# Reading a Lipoyl-Binding Domain Through the Antibody That Covers It

## The surface under the binder

Let's begin on the target's surface. This is a lipoyl-binding domain-containing protein from Candidatus Buchananbacteria, and the patch of interest joins a greasy helix to neighbouring strands, with a charged corner at one side. Our binder is an antibody Fv, a heavy chain (H:) paired with a light chain (L:), each numbered sequentially from its first residue.

Target: MIGQQGNFIWAIIPRYKRKVRPAPSSGKFIPRRQLLEPVAEKDIVAELIGADEKHELISAQWTGVVLTIAPPSQMQAGQKMYTIGIPV

Starting binder: VH: QVQLVQSGAEVKKPGASVKLSCKASGFTFKRSVISWVRQAPGQGLEWMGEILMALGSTNYAQKFQGRVTITADTSTSTAYMELSSLRSEDTAVYYCARNLVGQDSETDRIYLLGLDSWGQGTLVTVSS VL: DIQMTQSPSSLSASVGDKVTITCHASQGISSFLAWYQQKPGKAPKPLIYAASNLASGVPSRFSGGGSGADYTLTISSLQPEDFATYYCQQLYISPWTFGQGTKVEIK

This is the structural model for those sequences.
Amino acid sequence: MIGQQGNFIWAIIPRYKRKVRPAPSSGKFIPRRQLLEPVAEKDIVAELIGADEKHELISAQWTGVVLTIAPPSQMQAGQKMYTIGIPV
Amino acid sequence: QVQLVQSGAEVKKPGASVKLSCKASGFTFKRSVISWVRQAPGQGLEWMGEILMALGSTNYAQKFQGRVTITADTSTSTAYMELSSLRSEDTAVYYCARNLVGQDSETDRIYLLGLDSWGQGTLVTVSS
Amino acid sequence: DIQMTQSPSSLSASVGDKVTITCHASQGISSFLAWYQQKPGKAPKPLIYAASNLASGVPSRFSGGGSGADYTLTISSLQPEDFATYYCQQLYISPWTFGQGTKVEIK
């Protein structure tokens, strides 16, 4: 992967833990946070709306910074929703 | 409307320090990346460093390492740049600017894409 | 550090001319390149990001292209307000270096 060089996040935050949050079920994904937004544990990060129209609120399991977050989209269970960076 | 308003012009003697401010409005300061760029009279642009607000993390050009300190106060949405041990060649207009941030969803990478909003500039004159 | 070399350093052109400015990087930068316009006494304005994407509010006569280490900024029909100095900047490897500038002057 040639894009590793010059990644600004690696230049600024060389020591962090990356925590990936996969979708717990299939459904329509609605992000509620933006890139580089600080979040605390239990903060709502997204919603997942299943085929049965039930809304599942997705809470942060970690305090950190949103490093990536998917756009509004149809998701499958296990698909990456977002990544939180935790400074070490 | 994105706006960056910088502090006023400074006149300094060699060996002194200067601390410039850059007040932001019209965007979420806490999730921004603010950069500092200078331009000596009649010369091109020179990147000095940046701060990632979310973590308070800084990155400096090696040329300025040890002389530059970039900080921020998120409660006032203000970034600061301090340059120490000033010399006549530090005479320049100093700009703050916001970096455009993108993501690569496949690699979990955040990228800087360019300075999409600039302050008006602050002239610092260093003379004996 | 990645060196950015612009060509030409200056040029004279008339309103309506097509103008092309090049920017050469000392290594490939994978399209992590921005272009800026600066008029005397003013802060730079963003023109192009990621080599080819127009910044907000930039007229369509501006376009960017290139890949690898070689990039271009094109003004398809020069207007009176386009007489300025133009800078490229790479955002691939820190420090985020600028080219030396290209001054576009009225003929």
């Amino acid at each position: 992967m040639i894009g590793q060089q010059g990644n600004f996040i690696w230049a600024i935050i060389p020591r962090y833990k990356r925590k990936v949050r996969p979708a717990p079920s299939s459904g329509k994904f609605i992000p509620r946070r933006q890139l580089l937004e600080p979040v605390a544990e239990k903060d709502i990060v997204a919603e997942l709306i299943g085929a049965d129209e039930k809304h599942e609120l997705i809470s942060a399991q970690w305090t950190g910074v949103v490093l990536t977050i998917a756009p509004p989209s149809q998701m499958q269970a296990g698909q990456k929703m977002y990544t939180i960076g935790i400074p070490v | 409307q994105v706006q960056l308003v910088q502090s006023g012009a400074e006149v300094k003697k060699p060996g002194a320090s200067v601390k410039l401010s850059c007040k932001a409005s019209g965007f979420t300061f806490k999730r921004s990346v603010i950069s500092w760029v200078r331009q000596a009279p009649g010369q091109g642009l020179e990147w000095m460093g940046e701060i990632l607000m979310a973590l308070g993390s800084t990155n400096y050009a090696q040329k300025f390492q040890g002389r530059v300190t970039i900080t921020a106060d998120t409660s006032t949405s203000t970034a600061y740049m301090e340059l120490s041990s000033l010399r006549s060649e530090d005479t320049a207009v100093y700009y703050c600017a916001r970096n455009l941030v993108g993501q690569d969803s496949e690699t979990d990478r955040i990228y800087l894409l360019g300075l999409d909003s600039w302050g008006q500039g602050t002239l610092v004159t260093v003379s004996s | 550090d990645i060196q950015m070399t612009q060509s030409p350093s200056s040029l004279s052109a008339s309103v309506g001319d097509k103008v092309t400015i090049t920017c050469h990087a000392s290594q490939g930068i994978s399209s992590f390149l921005a272009w800026y316009q600066q008029k005397p006494g003013k802060a730079p304005k963003p023109l192009i990001y990621a080599a080819s994407n127009l910044a907000s509010g930039v007229p369509s006569r501006f376009s960017g292209g290139g890949s690898g280490a070689d990039y271009t900024l094109t003004i398809s029909s020069l207007q009176p307000e386009d007489f300025a100095t133009y800078y490229c900047q790479q955002l691939y490897i820190s420090p985020w270096t600028f080219g030396q500038g290209t001054k576009v002057e009225i003929k």

Everything I show today is computed: the structures are models, and whether a change helps or hurts binding is a prediction that no experiment has checked.

In the starting model, the heavy chain does most of the work. Target Phe8 and Ile12, on the helix, meet H:Val33, H:Leu52 and H:Ile110. Target Leu35, Leu36 and Leu67 extend that greasy surface. At the charged corner, H:Asp108 forms a salt bridge with target Lys80 and hydrogen bonds with target Thr68 and Thr83. This design is our first incumbent, the one each variant must beat.

## The tip of CDR-H3

Our first variant is H:S105E + H:R109V, both in CDR-H3, the long third heavy-chain loop. Its predicted binding to the target parallels the incumbent's, so neither mutation is carried forward. H:Ser105 starts with a backbone hydrogen bond to target Lys80; Glu105 loses it and merely hovers nearby. H:Arg109 leaves target Trp10, while Val109 settles against target Phe8. Perhaps the nonpolar contact offsets the lost polar one, but the pair can't tell us.

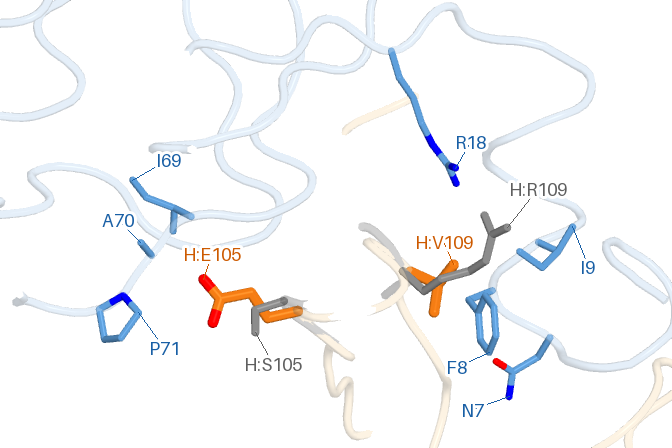
H:S105E + H:R109V near target Phe8, Ile69 and Ala70, with the old side chains in gray, the new ones in orange and the target's residues in blue. Only one of the repeated predictions is pictured each time, with dashes for its possible hydrogen bonds; the text goes by what most predictions agree on, which may be fewer bonds.

Next, H:D108W + H:I110W, two large aromatics in the same loop. As a variant of the incumbent, this is predicted to be a weaker binder, and it is dropped. Before the change, H:Asp108 holds the charged corner and H:Ile110 nestles against target Phe8, Leu35 and Leu67. The variant's modelled pose is too uncertain to read new contacts from. Tryptophan brings bulk to both sites and removes the negative charge at 108, which may be the trouble, though we can't divide the blame.

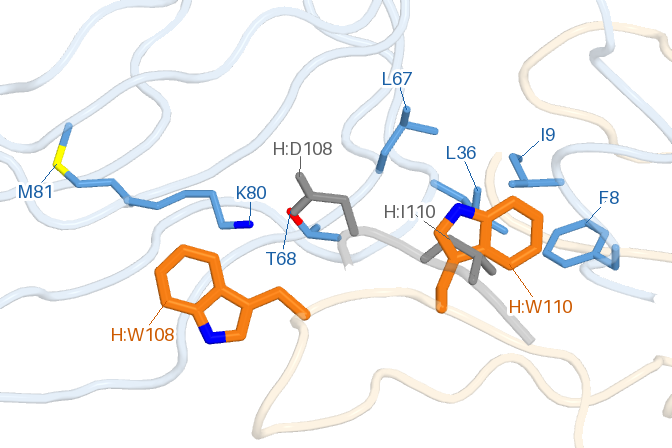
H:D108W + H:I110W laid onto the earlier design's pose, near target Phe8, Leu36, Leu67, Thr68 and Lys80.

Now H:S105F + H:Y111H, again in CDR-H3. With both in place, the target is predicted to be engaged far better than by the incumbent, so both mutations are carried forward. Phe105 keeps the backbone hydrogen bond to target Lys80 and adds broad contact with target Thr68, Ile69, Ala70, Lys80 and Met81. His111 now rests on target Phe8, which Tyr111 only grazed. A likely reason is the large nonpolar ring at 105 covering surface that serine left open, but the histidine arrives with it and may share the credit.

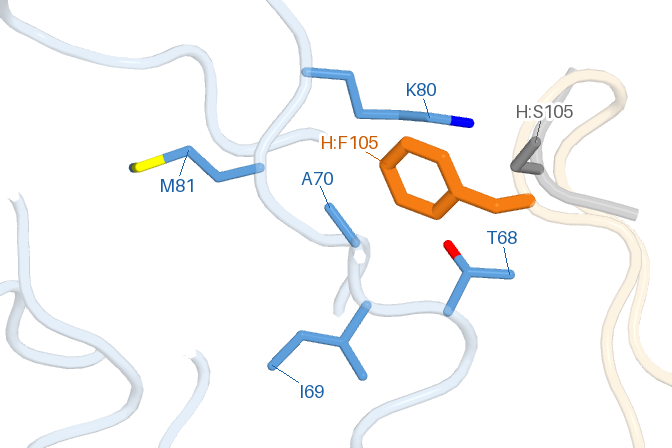
H:S105F, part of this variant, beside target Thr68, Ile69, Ala70, Lys80 and Met81.

From this new incumbent comes H:F105S + H:I110W. For binding to the target, the pair is predicted to be strongly detrimental, and the incumbent stays. Serine gives up the phenylalanine ring, and tryptophan replaces an isoleucine that was touching target Leu36 and Leu67. Once more the model offers no trustworthy pose. Losing nonpolar surface at 105 is a plausible cause, with the bulk at 110 a possible second one.

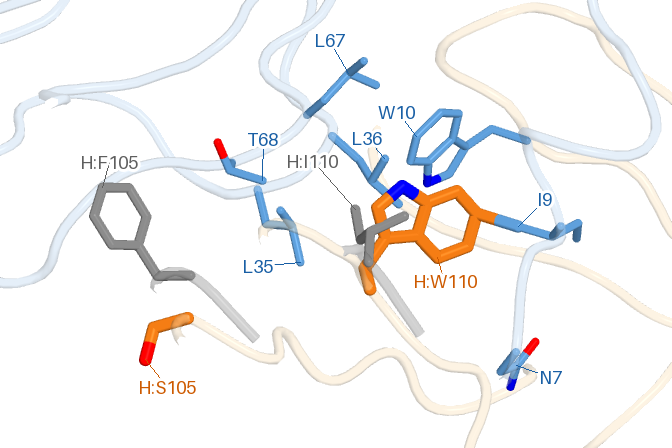
H:F105S + H:I110W, with target Ile9, Leu35, Leu36, Leu67 and Thr68 drawn.

## CDR-H2 and CDR-H1, with the tip still in view

Take H:T58I + H:F105Y, the first in CDR-H2, the second back at the tip. The expected effect on the binder's hold is a looser one, so the incumbent remains. H:Thr58 has no steady target contact, and neither does Ile58. Tyr105 stays on target Ile69, Ala70 and Lys80, and its side chain gains a hydrogen bond to the Lys80 backbone, yet it loses contact with target Thr68 and Met81. Perhaps the added hydroxyl suits this spot less well than a plain ring, though the CDR-H2 mutation clouds that reading.

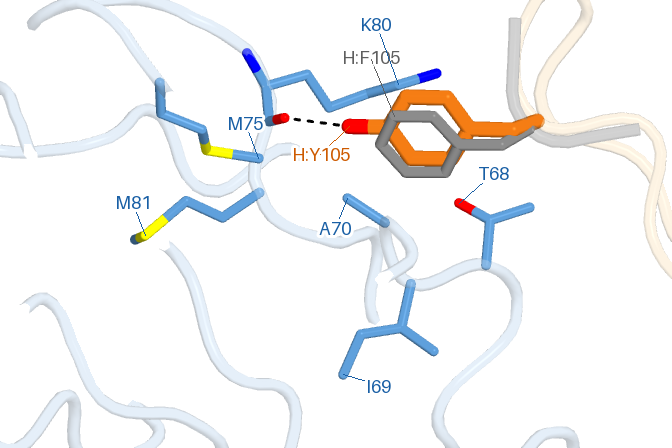
H:F105Y, part of this variant, beside target Ile69, Ala70, Lys80 and Met81.

In CDR-H1, consider H:R31I alone. It is predicted to leave the binder no more and no less sticky toward the target, and the incumbent is kept. Arg31 touches target Gln34, Leu36 and Glu37, and its side chain hydrogen-bonds to the Leu35 backbone. Ile31 keeps Gln34 and Leu36 but gives up Glu37 and that hydrogen bond. A nonpolar side chain suits target Leu36, which may help make up for the lost polar contacts.

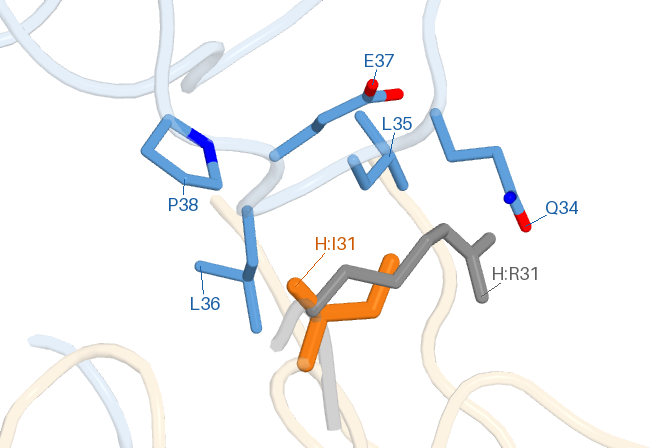
H:R31I beside target Gln34, Leu35, Leu36 and Glu37.

## Around Gln103

The next variant is H:N59Y + H:Q103R, one mutation in CDR-H2 and one in CDR-H3. Its predicted binding falls far short of the incumbent's, and neither mutation is kept. H:Asn59 had been touching target Ile12. H:Gln103 had been lying on target Leu35 and Thr68, its side chain hydrogen-bonded to the Ile69 backbone. The new pose can't be read with confidence. Arginine's charge and length may fit poorly beside Leu35, but the tyrosine could be equally responsible.

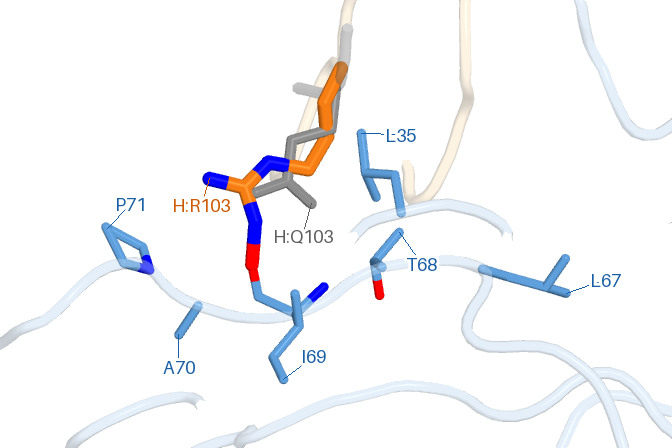
H:Q103R, part of this variant, near target Leu35, Thr68 and Ile69.

Then H:K30Y + H:Q103I, pairing CDR-H1 with CDR-H3. As a variant of the incumbent, it is predicted to be a weaker binder, so it goes no further. Tyr30 keeps target Pro38 and reaches Glu37. Ile103 touches more of the leucine surface, including target Leu36 and Leu67, but can't replace glutamine's side-chain hydrogen bond to Ile69. That lost polar contact may matter, although the whole pose shifts and position 30 changes too.

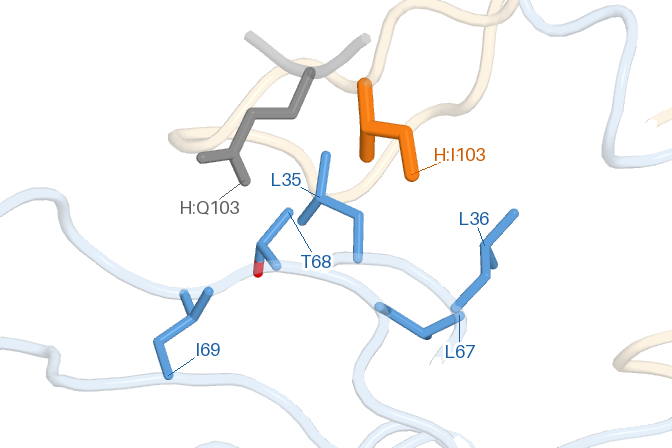
H:Q103I, part of this variant, beside target Leu35, Leu36, Leu67, Thr68 and Ile69.

A single mutation now: H:E106P, at the outer side of CDR-H3. With it in place, the target is expected to be engaged about as well as by the incumbent, which holds its position. Glu106 makes only marginal contact with target Lys80, and so does Pro106. With so little resting on this side chain, a neutral result is unsurprising.

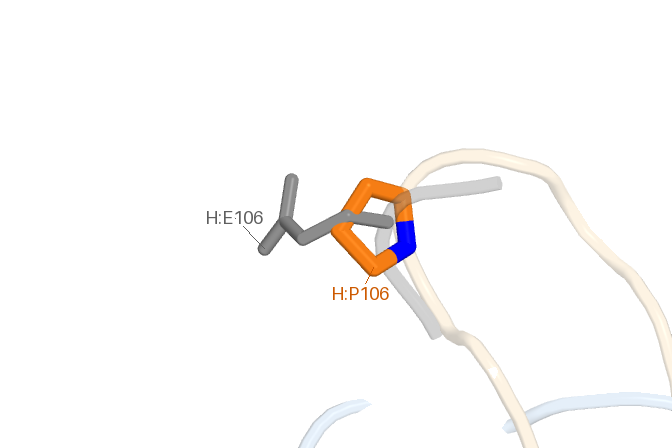
H:E106P, with no target residue close enough to be drawn.

Back to position 103, this time by itself: H:Q103V. For binding to the target, the mutation is predicted to be detrimental, and the incumbent stands. Val103 still lies on target Leu35 and Thr68, but the side-chain hydrogen bond to the Ile69 backbone is gone. H:Arg109 gains contact with target Trp10, evidently without rescuing the prediction. Since nothing else is mutated, the likeliest reading is that glutamine's polar end matters here.

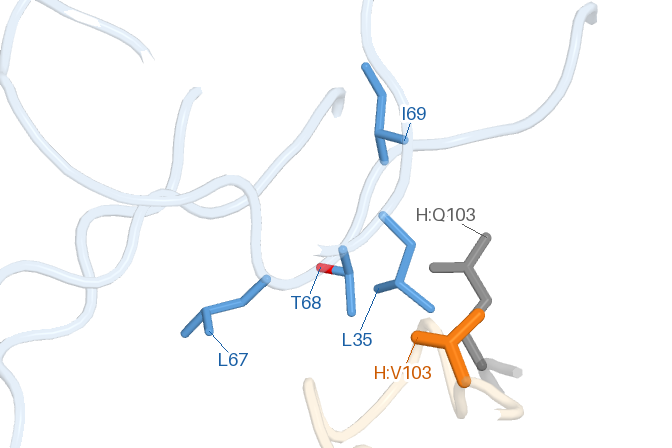
H:Q103V beside target Leu35, Leu67, Thr68 and Ile69.

## The ring and the charged corner

Here is H:F105G, stripping position 105 to its backbone. The predicted hold on the target becomes much looser, and the mutation is rejected. Gly105 keeps the backbone hydrogen bond to target Lys80 but loses the ring's contacts with Thr68, Ile69, Ala70, Lys80 and Met81. The salt bridge from H:Asp108 to target Arg18 also disappears. This isolated change suggests that the backbone bond can't stand in for the nonpolar ring.

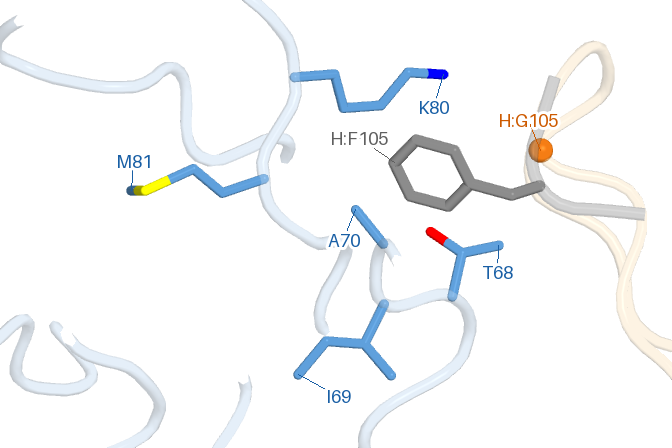
H:F105G beside target Thr68, Ile69, Ala70, Lys80 and Met81.

A few residues along the loop sits H:D108F. It is predicted to render the binder less sticky toward the target, so aspartate stays. In the incumbent, Asp108 forms salt bridges with target Arg18 and Lys80 and hydrogen bonds with Thr68 and Thr83. Phe108 rests on Lys80 and makes a backbone hydrogen bond to Arg18, but has no charge to offer either one. Losing the negative charge beside two positive residues is the simplest explanation.

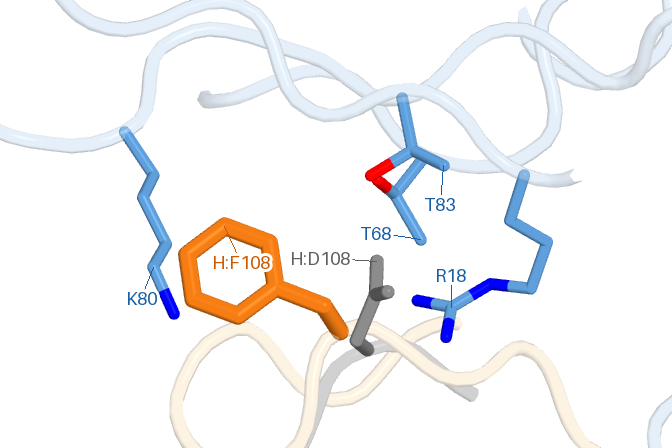
H:D108F beside target Arg18, Thr68, Lys80 and Thr83.

## The leucine surface and the light chain

Moving to the leucines, we meet H:V101Y + H:I110H in CDR-H3. This variant's predicted binding outperforms the incumbent's, and both mutations are carried forward. Tyr101 covers target Leu35 and Leu36, as valine did, with a larger side chain. His110 leaves Leu36 but touches Ile9, Leu35 and Leu67, and its side chain hydrogen-bonds to the Leu67 backbone. The added aromatic surface and the new polar contact could each help; the pair doesn't separate them.

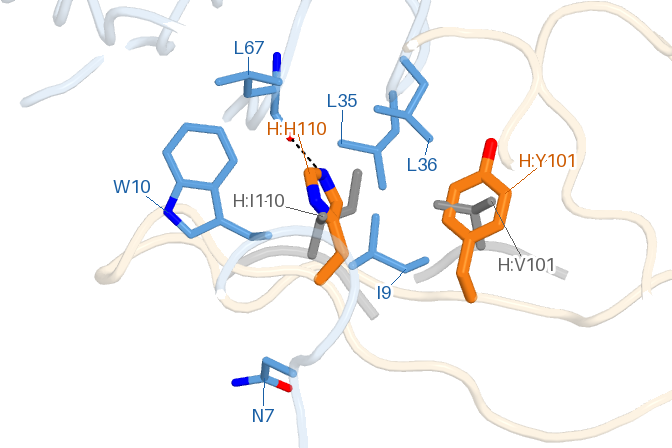
H:V101Y + H:I110H near target Ile9, Leu35, Leu36 and Leu67.

Against that new incumbent comes H:Q103I + L:Y92Q, the latter in CDR-L3 of the light chain. As a variant of the incumbent, it is predicted to be a weaker binder, and both mutations are discarded. Ile103 keeps target Leu35 but loses Thr68 and the hydrogen bond to the Ile69 backbone. Gln92, like Tyr92, touches target Gly6. The missing polar contact at 103 is again a reasonable suspect, though the pose shifts and H:Arg31 loses contacts as well.

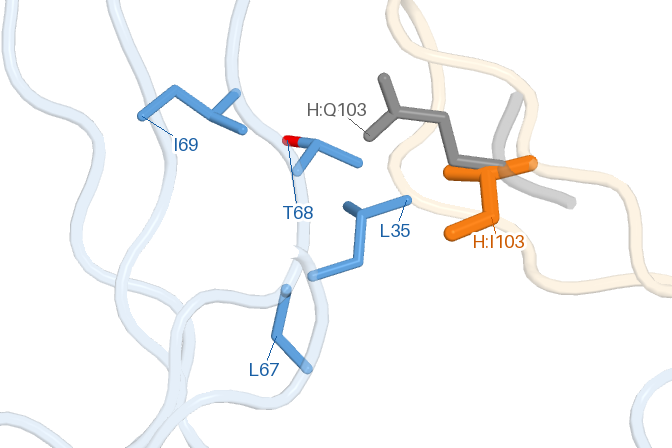
H:Q103I, part of this variant, beside target Leu35, Leu67, Thr68 and Ile69.

Heavy and light chains change together once more in H:R31Q + L:I93F. With both in place, the target is expected to be engaged far worse than by the incumbent, which remains. Gln31 hydrogen-bonds with target Gln34 but loses the bond to the Leu35 backbone. Phe93 moves onto target Ile2, where Ile93 had only skirted Gln4. H:Asp108 also loses contact with Arg18 and Thr68. These contacts don't fully explain so large a drop, or say which mutation drives it.

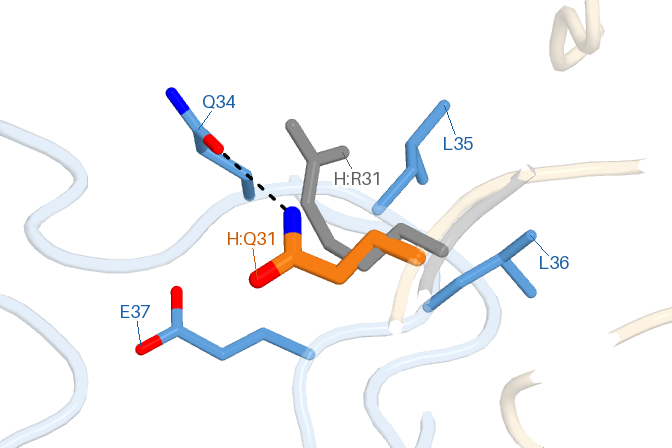
H:R31Q, part of this variant, beside target Gln34, Leu35, Leu36 and Glu37.

At position 110 we now try H:H110P. For binding to the target, this is predicted to be beneficial, and proline is carried forward. Pro110 gives up histidine's contact with Leu35 and its hydrogen bond to the Leu67 backbone, but keeps Ile9 and Leu67 and gains Leu36. Its compact, nonpolar ring plausibly suits that greasy surface. The pose also shifts, bringing H:Lys30 into a salt bridge with target Glu37, though near the like-charged Arg33, so the ring may not be the whole story.

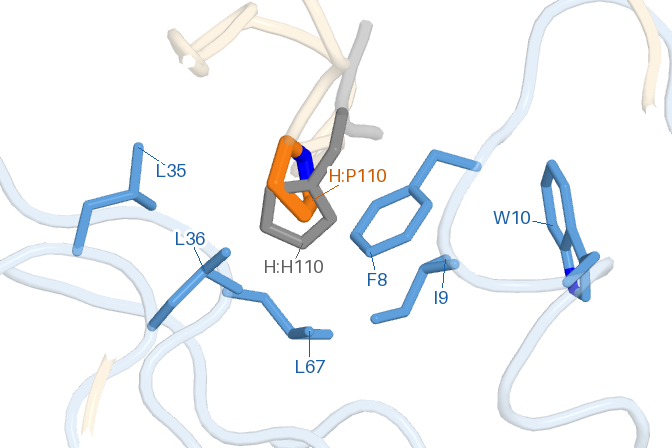
H:H110P near target Phe8, Ile9, Leu35, Leu36 and Leu67.

That last variant is the overall best, predicted to bind far better than the starting design. It carries H:V101Y + H:S105F + H:I110P + H:Y111H.

Final binder: VH: QVQLVQSGAEVKKPGASVKLSCKASGFTFKRSVISWVRQAPGQGLEWMGEILMALGSTNYAQKFQGRVTITADTSTSTAYMELSSLRSEDTAVYYCARNLYGQDFETDRPHLLGLDSWGQGTLVTVSS VL: DIQMTQSPSSLSASVGDKVTITCHASQGISSFLAWYQQKPGKAPKPLIYAASNLASGVPSRFSGGGSGADYTLTISSLQPEDFATYYCQQLYISPWTFGQGTKVEIK

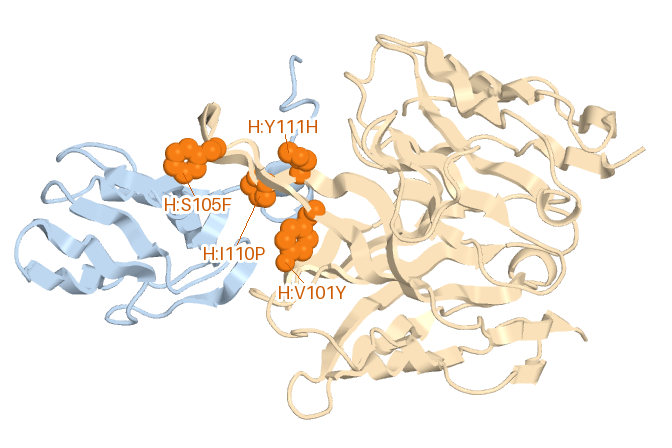
The whole final complex, with the target in pale blue, the binder in pale orange and the side chains that differ from the start as orange spheres.

## What this surface wants

The predictions favor a CDR-H3 that matches each part of the surface with its own chemistry. At H:105, they favor a large nonpolar ring over target Ile69 and Ala70. Glycine alone costs a great deal there; serine and tyrosine also lose ground, but alongside other mutations.

At H:108, keep the negative charge facing target Arg18 and Lys80, since phenylalanine alone is predicted to weaken binding. At H:103, keep glutamine, which combines contact with Leu35 and a hydrogen bond to the Ile69 backbone. Valine alone fares worse, and isoleucine and arginine do so in company.

At H:110, proline is favored against Ile9, Leu36 and Leu67. Tryptophan is best avoided, with the caution that it was never tried alone. Tyrosine at H:101 and histidine at H:111 belong to successful pairs, so their separate worth is unknown.

Elsewhere there is more freedom. H:106 tolerates proline, and H:31 tolerates isoleucine. The light-chain positions, like H:30, H:58 and H:59, changed only in combination, so their own preferences remain open. The broad lesson is to cover the greasy surface, answer the positive corner with negative charge, and not trade a well-placed polar contact for grease alone.